Minibinder mutations against pyridoxamine 5'-phosphate oxidase

The target was a protein from Streptomyces longwoodensis annotated as a pyridoxamine 5'-phosphate oxidase. The binding site ran from a helical stretch, R62 to V64, through the loop residue D65 and onto strands carrying G66 to V68, T89 to T91, D126 and L127, with S124 in a nearby loop.

Target sequence: MYRNDGFRELDRQECLRLMAEVPVGRIVHTRGALPAVLPVNFCLEPDGTVVLRTAAGSELVRAVDGTVVAFEVDDIDAVRQSGWSVVVTGTASVVTDPEEHERLVRTGPRSWAPSPREVFLHVSSDLVTGRELVGGRSLYGLDRQ

Starting binder sequence: NKAIKKMIRNLGKQIPKILDAIDKVENGEADPDDPDDQFAGWTLEELKEKLGDVLVQLAALIALANQ

A model of the two together, with the target as the first chain:
Amino acid sequence: MYRNDGFRELDRQECLRLMAEVPVGRIVHTRGALPAVLPVNFCLEPDGTVVLRTAAGSELVRAVDGTVVAFEVDDIDAVRQSGWSVVVTGTASVVTDPEEHERLVRTGPRSWAPSPREVFLHVSSDLVTGRELVGGRSLYGLDRQ
Amino acid sequence: NKAIKKMIRNLGKQIPKILDAIDKVENGEADPDDPDDQFAGWTLEELKEKLGDVLVQLAALIALANQ
Repeated sequence: MYRNDGFRELDRQECLRLMAEVPVGRIVHTRGALPAVLPVNFCLEPDGTVVLRTAAGSELVRAVDGTVVAFEVDDIDAVRQSGWSVVVTGTASVVTDPEEHERLVRTGPRSWAPSPREVFLHVSSDLVTGRELVGGRSLYGLDRQ
Repeated sequence: NKAIKKMIRNLGKQIPKILDAIDKVENGEADPDDPDDQFAGWTLEELKEKLGDVLVQLAALIALANQ
């Protein structure tokens, strides 16, 4: 599992488990041919679908709905040079089912900038890749960091 | 592979919707307040930009799937 560059590849189940421990990720997309990145709160559905909450009609929603995006989550300790990162790549779509919307109002993610009209975005977990940065060799008498 | 083909299918579903929205705007038939329309209130320029972004992603994914 270890790579010679100090990273360990994580399988899908490990990735999804780790993502569930952190409330913030970054949606990565294209806006007019340019890359764009936005930090957002998120939750995971049991099937690994990423759920975001944002303003209806926002530039984010307009850019991503029906397109392929990436969603990145990490927890890095810069001092110890250890931690992990996960990227989910899939299709973003607005939740249009009213029953699903109402469920997510109660149980879904909270937005950092609430608005009067909000929608939920799904990002399907079609591709999930993850890497763990294992840090130094402190377990064998070498300094970490 | 399977995930790439799924992405291609999902992107492909967007193209007819965007083309229909463009047609409606050009013919003066668009309803800017339709709650069931993904593209309600969009301008022609915005629709064409979206179409371009979708087509670029689709072309790239098709190329990847054929490797």

All structures and outcomes here were computed, and no affinity was measured. The 67-residue binder met the target with two helices and the loop between them. Helix 1 lay along the strands, the loop reached target R62 and D65, and helix 2 made several hydrogen bonds to the target backbone. Each design was compared with its parent, the best design up to that point. Mutations always refer to the binder.

The L61Y variant was predicted to bind far less avidly than the parent, the starting design. Binder L61, in helix 2, had only grazed target V68. With tyrosine there, no reliable binding pose emerged. The larger, polar ring may have been hard to accommodate, though so light a contact does little to explain the loss.

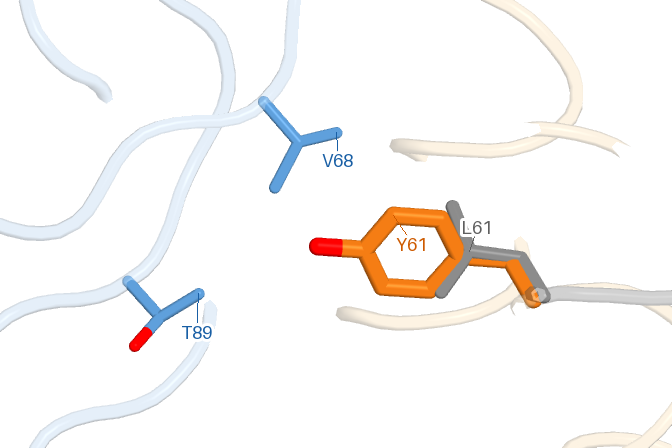
L61Y overlaid on the parent's pose near target V68 and T89, with the old side chain in gray, the new one in orange and target residues in blue. Here and below, any dashes link polar atoms that lie close in one sampled model; the discussion ignores those that don't recur across predictions.

Following E46L/L61P, the binder was expected to bind far less tightly. In helix 2, E46 had formed a salt bridge with target R62, which leucine cannot make, and L61 had brushed target V68. The variant could not be placed on the target with confidence. Proline within a helix removes a backbone hydrogen bond and is a plausible cause, but the two mutations were not separated.

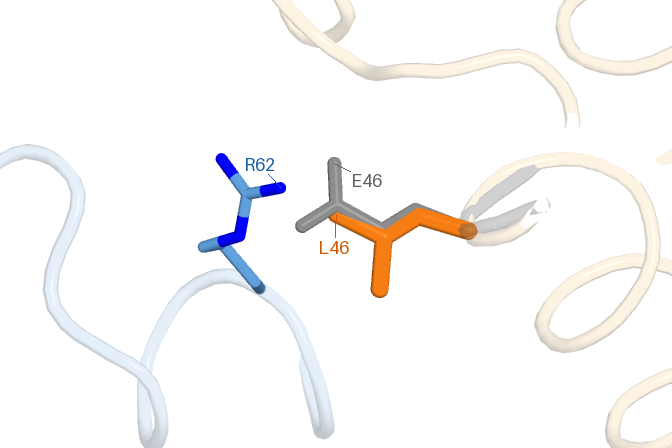
E46L near target R62, with the variant overlaid on the parent's pose.

For E49L/Q57E, predicted affinity was severely compromised. Binder E49 had rested against target G32, while Q57, also in helix 2, had packed against target V68 and hydrogen bonded to its backbone. The model found no convincing complex. Glutamate lacks the amide donor of glutamine and would be a poor partner for a backbone carbonyl, although E49L may also have contributed.

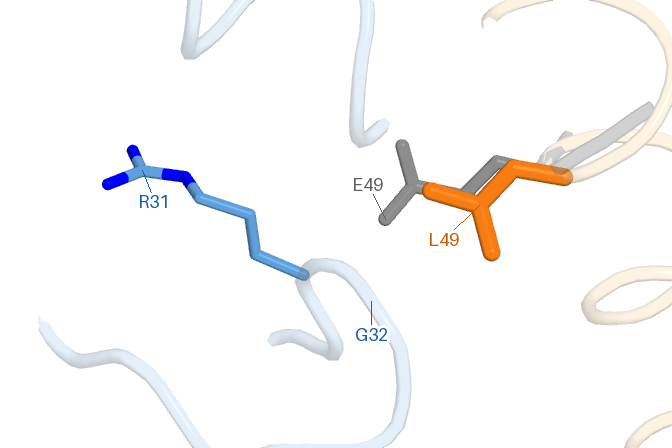
E49L near target R31 and G32, with the variant overlaid on the parent's pose.

The E46Y mutation left predicted affinity about the same, and the parent was kept. The salt bridge to target R62 disappeared, and the tyrosine made only glancing contact with target R31 and E59. This suggested that the bridge was dispensable, as exposed ion pairs competing with water often are.

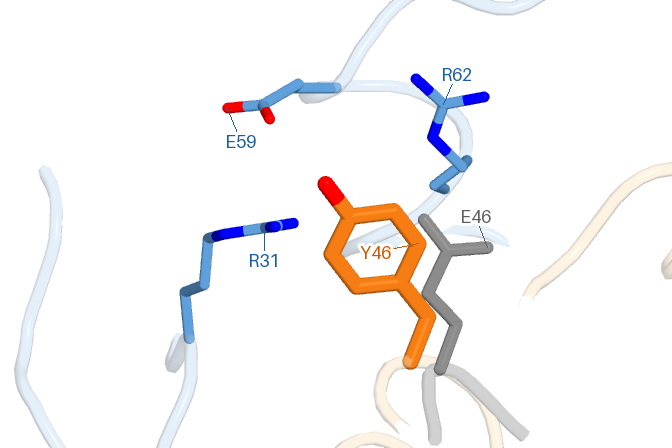
E46Y with target R31, E59 and R62.

The modelled complex with the M7Y variant was far weaker than that of the parent. Binder M7, in helix 1, had nestled against target V68, T89 and L127, whereas the tyrosine variant had no dependable pose. A flexible methionine can follow the contours of such a largely nonpolar patch, and a rigid ring probably could not.

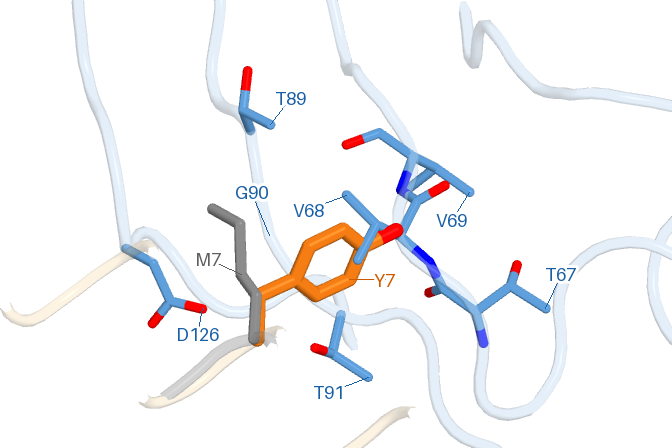
M7Y overlaid on the parent's pose, with surrounding target residues including V68, T89, T91 and D126.

A3I, when placed in the parent, shifted predicted binding very unfavorably. Binder A3, near the start of helix 1, had sat against target D126 and L127. With isoleucine, the binder's placement became uncertain. The likely reading was that the helix approached the target too closely here for anything much larger than a methyl group.

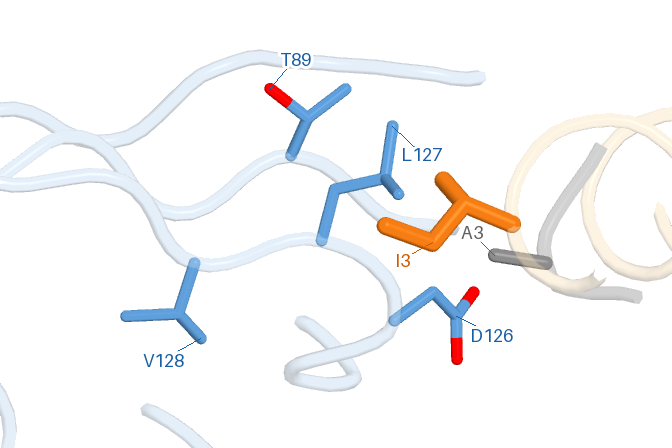
A3I overlaid on the parent's pose near target T89, D126, L127 and V128.

The N10D variant was predicted to bind more avidly and became the parent. Like the asparagine, the aspartate in helix 1 packed against target T91 and hydrogen bonded to it. It also brought a negative charge close to target D126, normally a liability, while binder K6 gained a hydrogen bond to target S124. The carboxylate may have accepted the threonine's hydrogen bond more strongly, or helped position K6, one helical turn away.

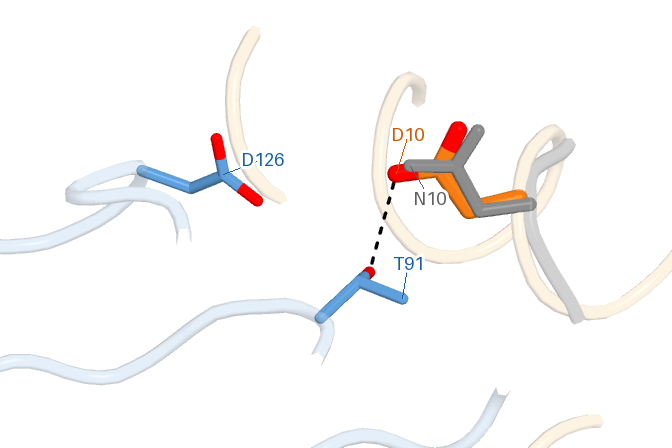
N10D with target T91 and D126.

Following P16G, the N10D parent was expected to bind far less tightly. Neither proline nor glycine at this helix 1 position had a lasting contact with the target. The pose moved, however, and two hydrogen bonds were lost, from binder K6 to target S124 and from binder Q38 to the backbone of target D65. Any effect was presumably indirect, through the shape or flexibility of the helix.

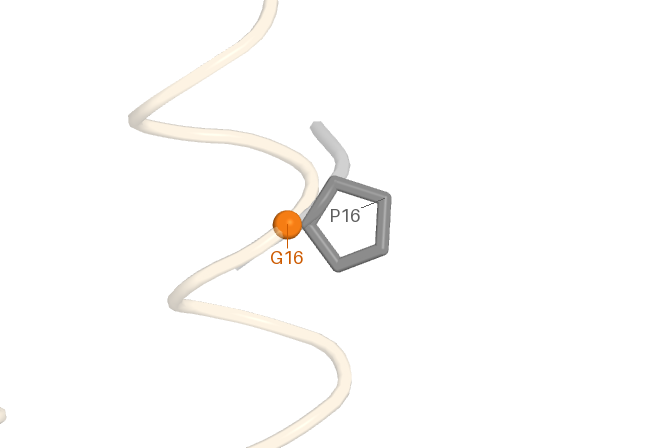
P16G, with no target residue near enough to be shown.

For Q57T, predicted affinity was compromised. Glutamine had reached the backbone of target V68 and packed against that residue, but threonine only skimmed V68 and target T30. New packing between binder D53 and T30 did not make up the difference. Threonine was probably too short to keep the hydrogen bond, and its branched side chain is also less suited to a helix.

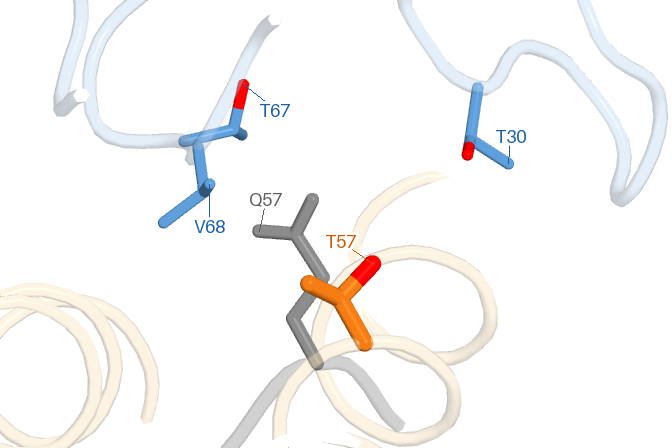
Q57T with target T30, T67 and V68.

The K5Q/L55K mutations boosted predicted affinity and were carried forward alongside N10D. Neither position 5 in helix 1 nor position 55 in helix 2 held a consistent target contact, before or after. The only contact change was that binder M7 stopped packing against target T89. The contacts did not explain the gain, and neither mutation could be credited alone.

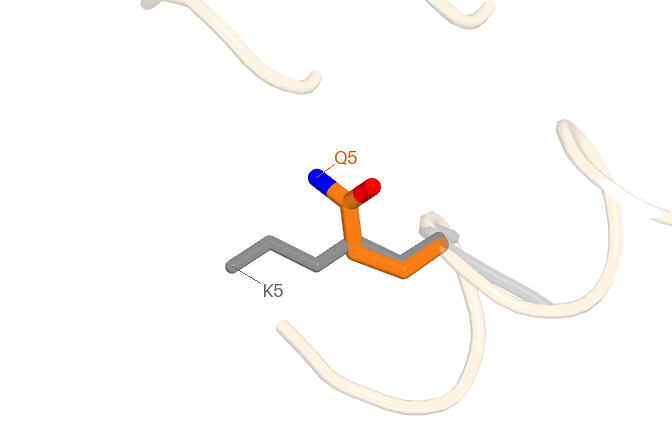
K5Q, with no target residue near enough to be shown.

The modelled complex with the K6V/E46L variant was weaker than that of the new parent. Valine still packed against target D126 but gave up the lysine's salt bridge to it and the hydrogen bond to target S124. L46 only grazed target R62. Binder M7 traded target L127 for T89, and binder Q38 lost its bond to the target D65 backbone. Since E46Y had shed the R62 bridge without evident cost, K6V was the likelier cause, though it was not tested alone.

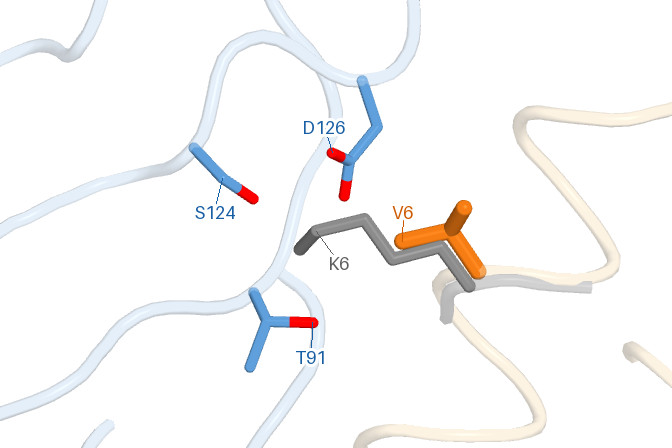
K6V with target T91, S124 and D126.

Q14N/E46K, when placed in the parent, shifted predicted binding very unfavorably. In helix 1, N14 kept the glutamine's packing against target G66 and added a hydrogen bond to its backbone. K46 paired with target E59 but set a positive charge beside target R62, the glutamate's former partner. Binder K50 gained packing against target T67, while binder Q38 lost its packing and backbone bond with target D65. Repulsion or the loosened loop may have outweighed the new contacts, but the blame could not be assigned to one mutation.

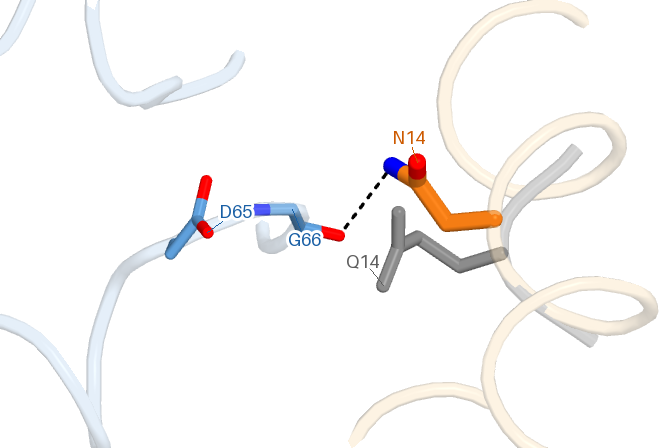
Q14N with target D65 and G66.

The P16G variant, this time made from the K5Q/N10D/L55K parent, was predicted to bind more avidly and became the parent. Position 16 again had no stable target contact, but binder Q14 gained a hydrogen bond to the backbone of target D65. The same mutation had done much harm to predicted binding before K5Q/L55K was present. Its effect therefore seemed to depend on the rest of the binder, perhaps through how helix 1 settled, and did not show a general preference for glycine.

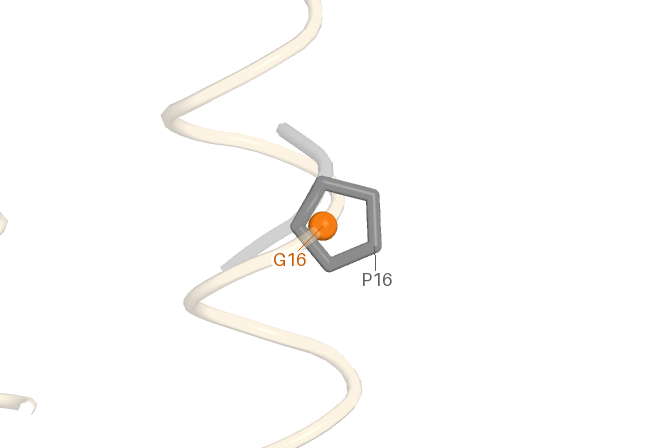
P16G in the K5Q/N10D/L55K parent, with no target residue near enough to be shown.

Following D10R, the binder was expected to bind less tightly. Arginine removed the like-charge pairing with target D126 and still packed against target T91, but lost the hydrogen bond to T91. It bonded to target S124 instead, and binder K6 lost its own bond to that serine. The long cationic side chain may have competed with K6, so a seemingly better charge match did not help.

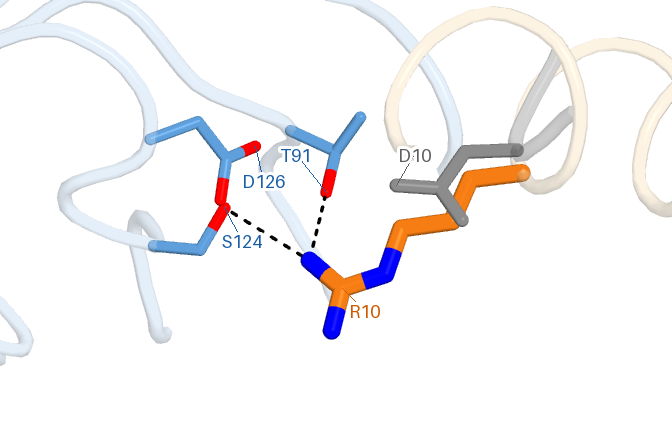
D10R with target T91, S124 and D126.

For Q38L, predicted affinity was essentially unaltered, and the parent stayed. Binder Q38, in the loop, had packed against target D65 and hydrogen bonded to both its side chain and its backbone. Leucine gave up these contacts and leaned on target V94. The nonpolar contact may have roughly compensated for the polar ones.

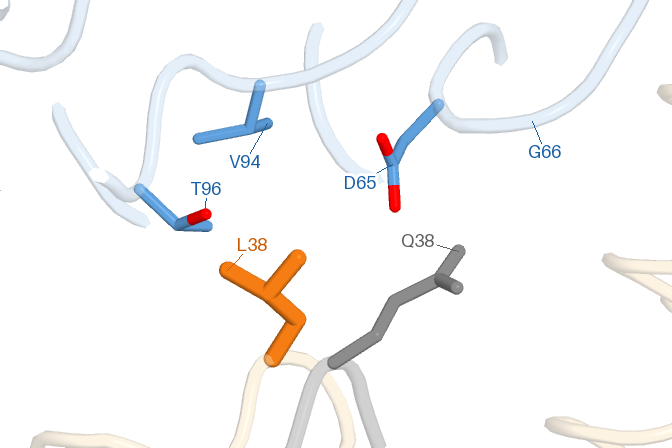
Q38L with target D65, G66, V94 and T96.

The Q38K mutation compromised predicted affinity. Lysine replaced the glutamine's hydrogen bonds and packing at target D65 with a salt bridge to the same residue. An exposed ion pair was apparently worth less than either the close fit of glutamine or the nonpolar contact of leucine.

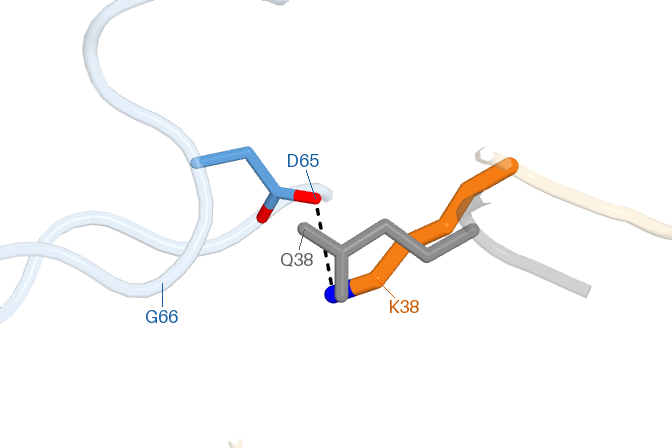
Q38K with target D65 and G66.

The modelled complex with the A3L variant was far weaker than that of the parent. Leucine packed against target D126 and L127, as alanine had, but the hydrogen bond from binder K6 to target S124 was lost. As with isoleucine, the extra bulk probably kept this end of helix 1 from seating closely.

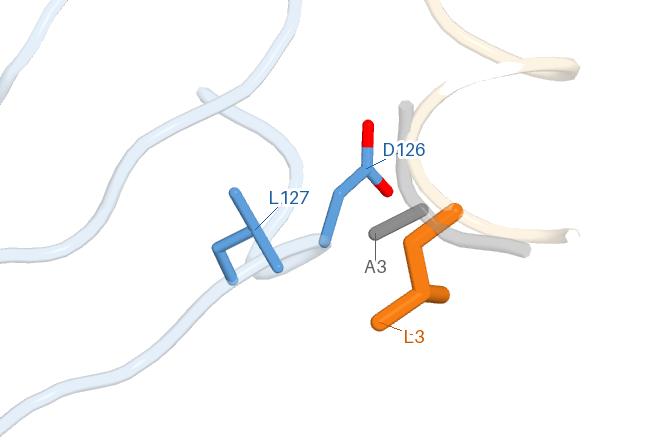
A3L with target D126 and L127.

The best design overall carried K5Q/N10D/P16G/L55K. It had a confidently modelled interface and was predicted to bind far better than the starting design, although only one of its mutated positions, 10, held a steady contact with the target.

Final binder sequence: NKAIQKMIRDLGKQIGKILDAIDKVENGEADPDDPDDQFAGWTLEELKEKLGDVKVQLAALIALANQ

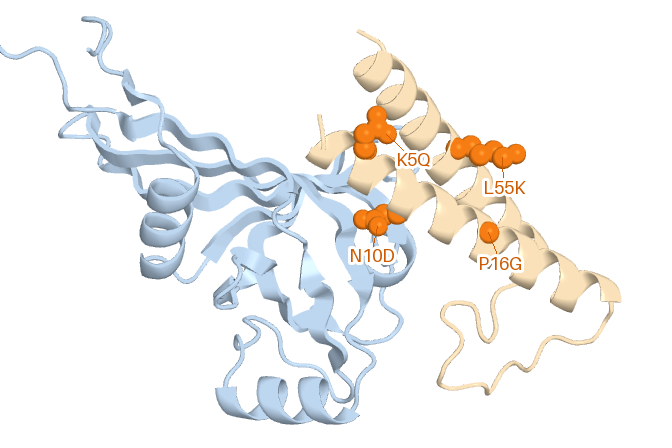
The whole final complex, with the target in pale blue, the binder in pale orange and the side chains that differ from the start as orange spheres.

The predictions favored a closely seated helix 1, with a small alanine at binder position 3 against target D126 and L127, and a flexible methionine at 7 against target V68 and L127. They favored aspartate at 10, bonded to target T91, and probably lysine at 6, bridging target D126 and S124. In helix 2, they favored glutamine at 57, long enough to reach the target V68 backbone. Binder L11, Q14, W42 and K50 completed the interface along target R62 to V68, but none was mutated alone. There was more latitude at 38, which accepted glutamine or leucine, and at 46, which accepted glutamate or tyrosine.

The predictions disfavored bulk at binder position 3, tyrosine at 7 or 61, threonine at 57, arginine at 10 and lysine at 38. A charge complementary to nearby target residues was not enough to improve predicted binding, and mutations away from the interface, such as P16G, had to be judged afresh in each parent.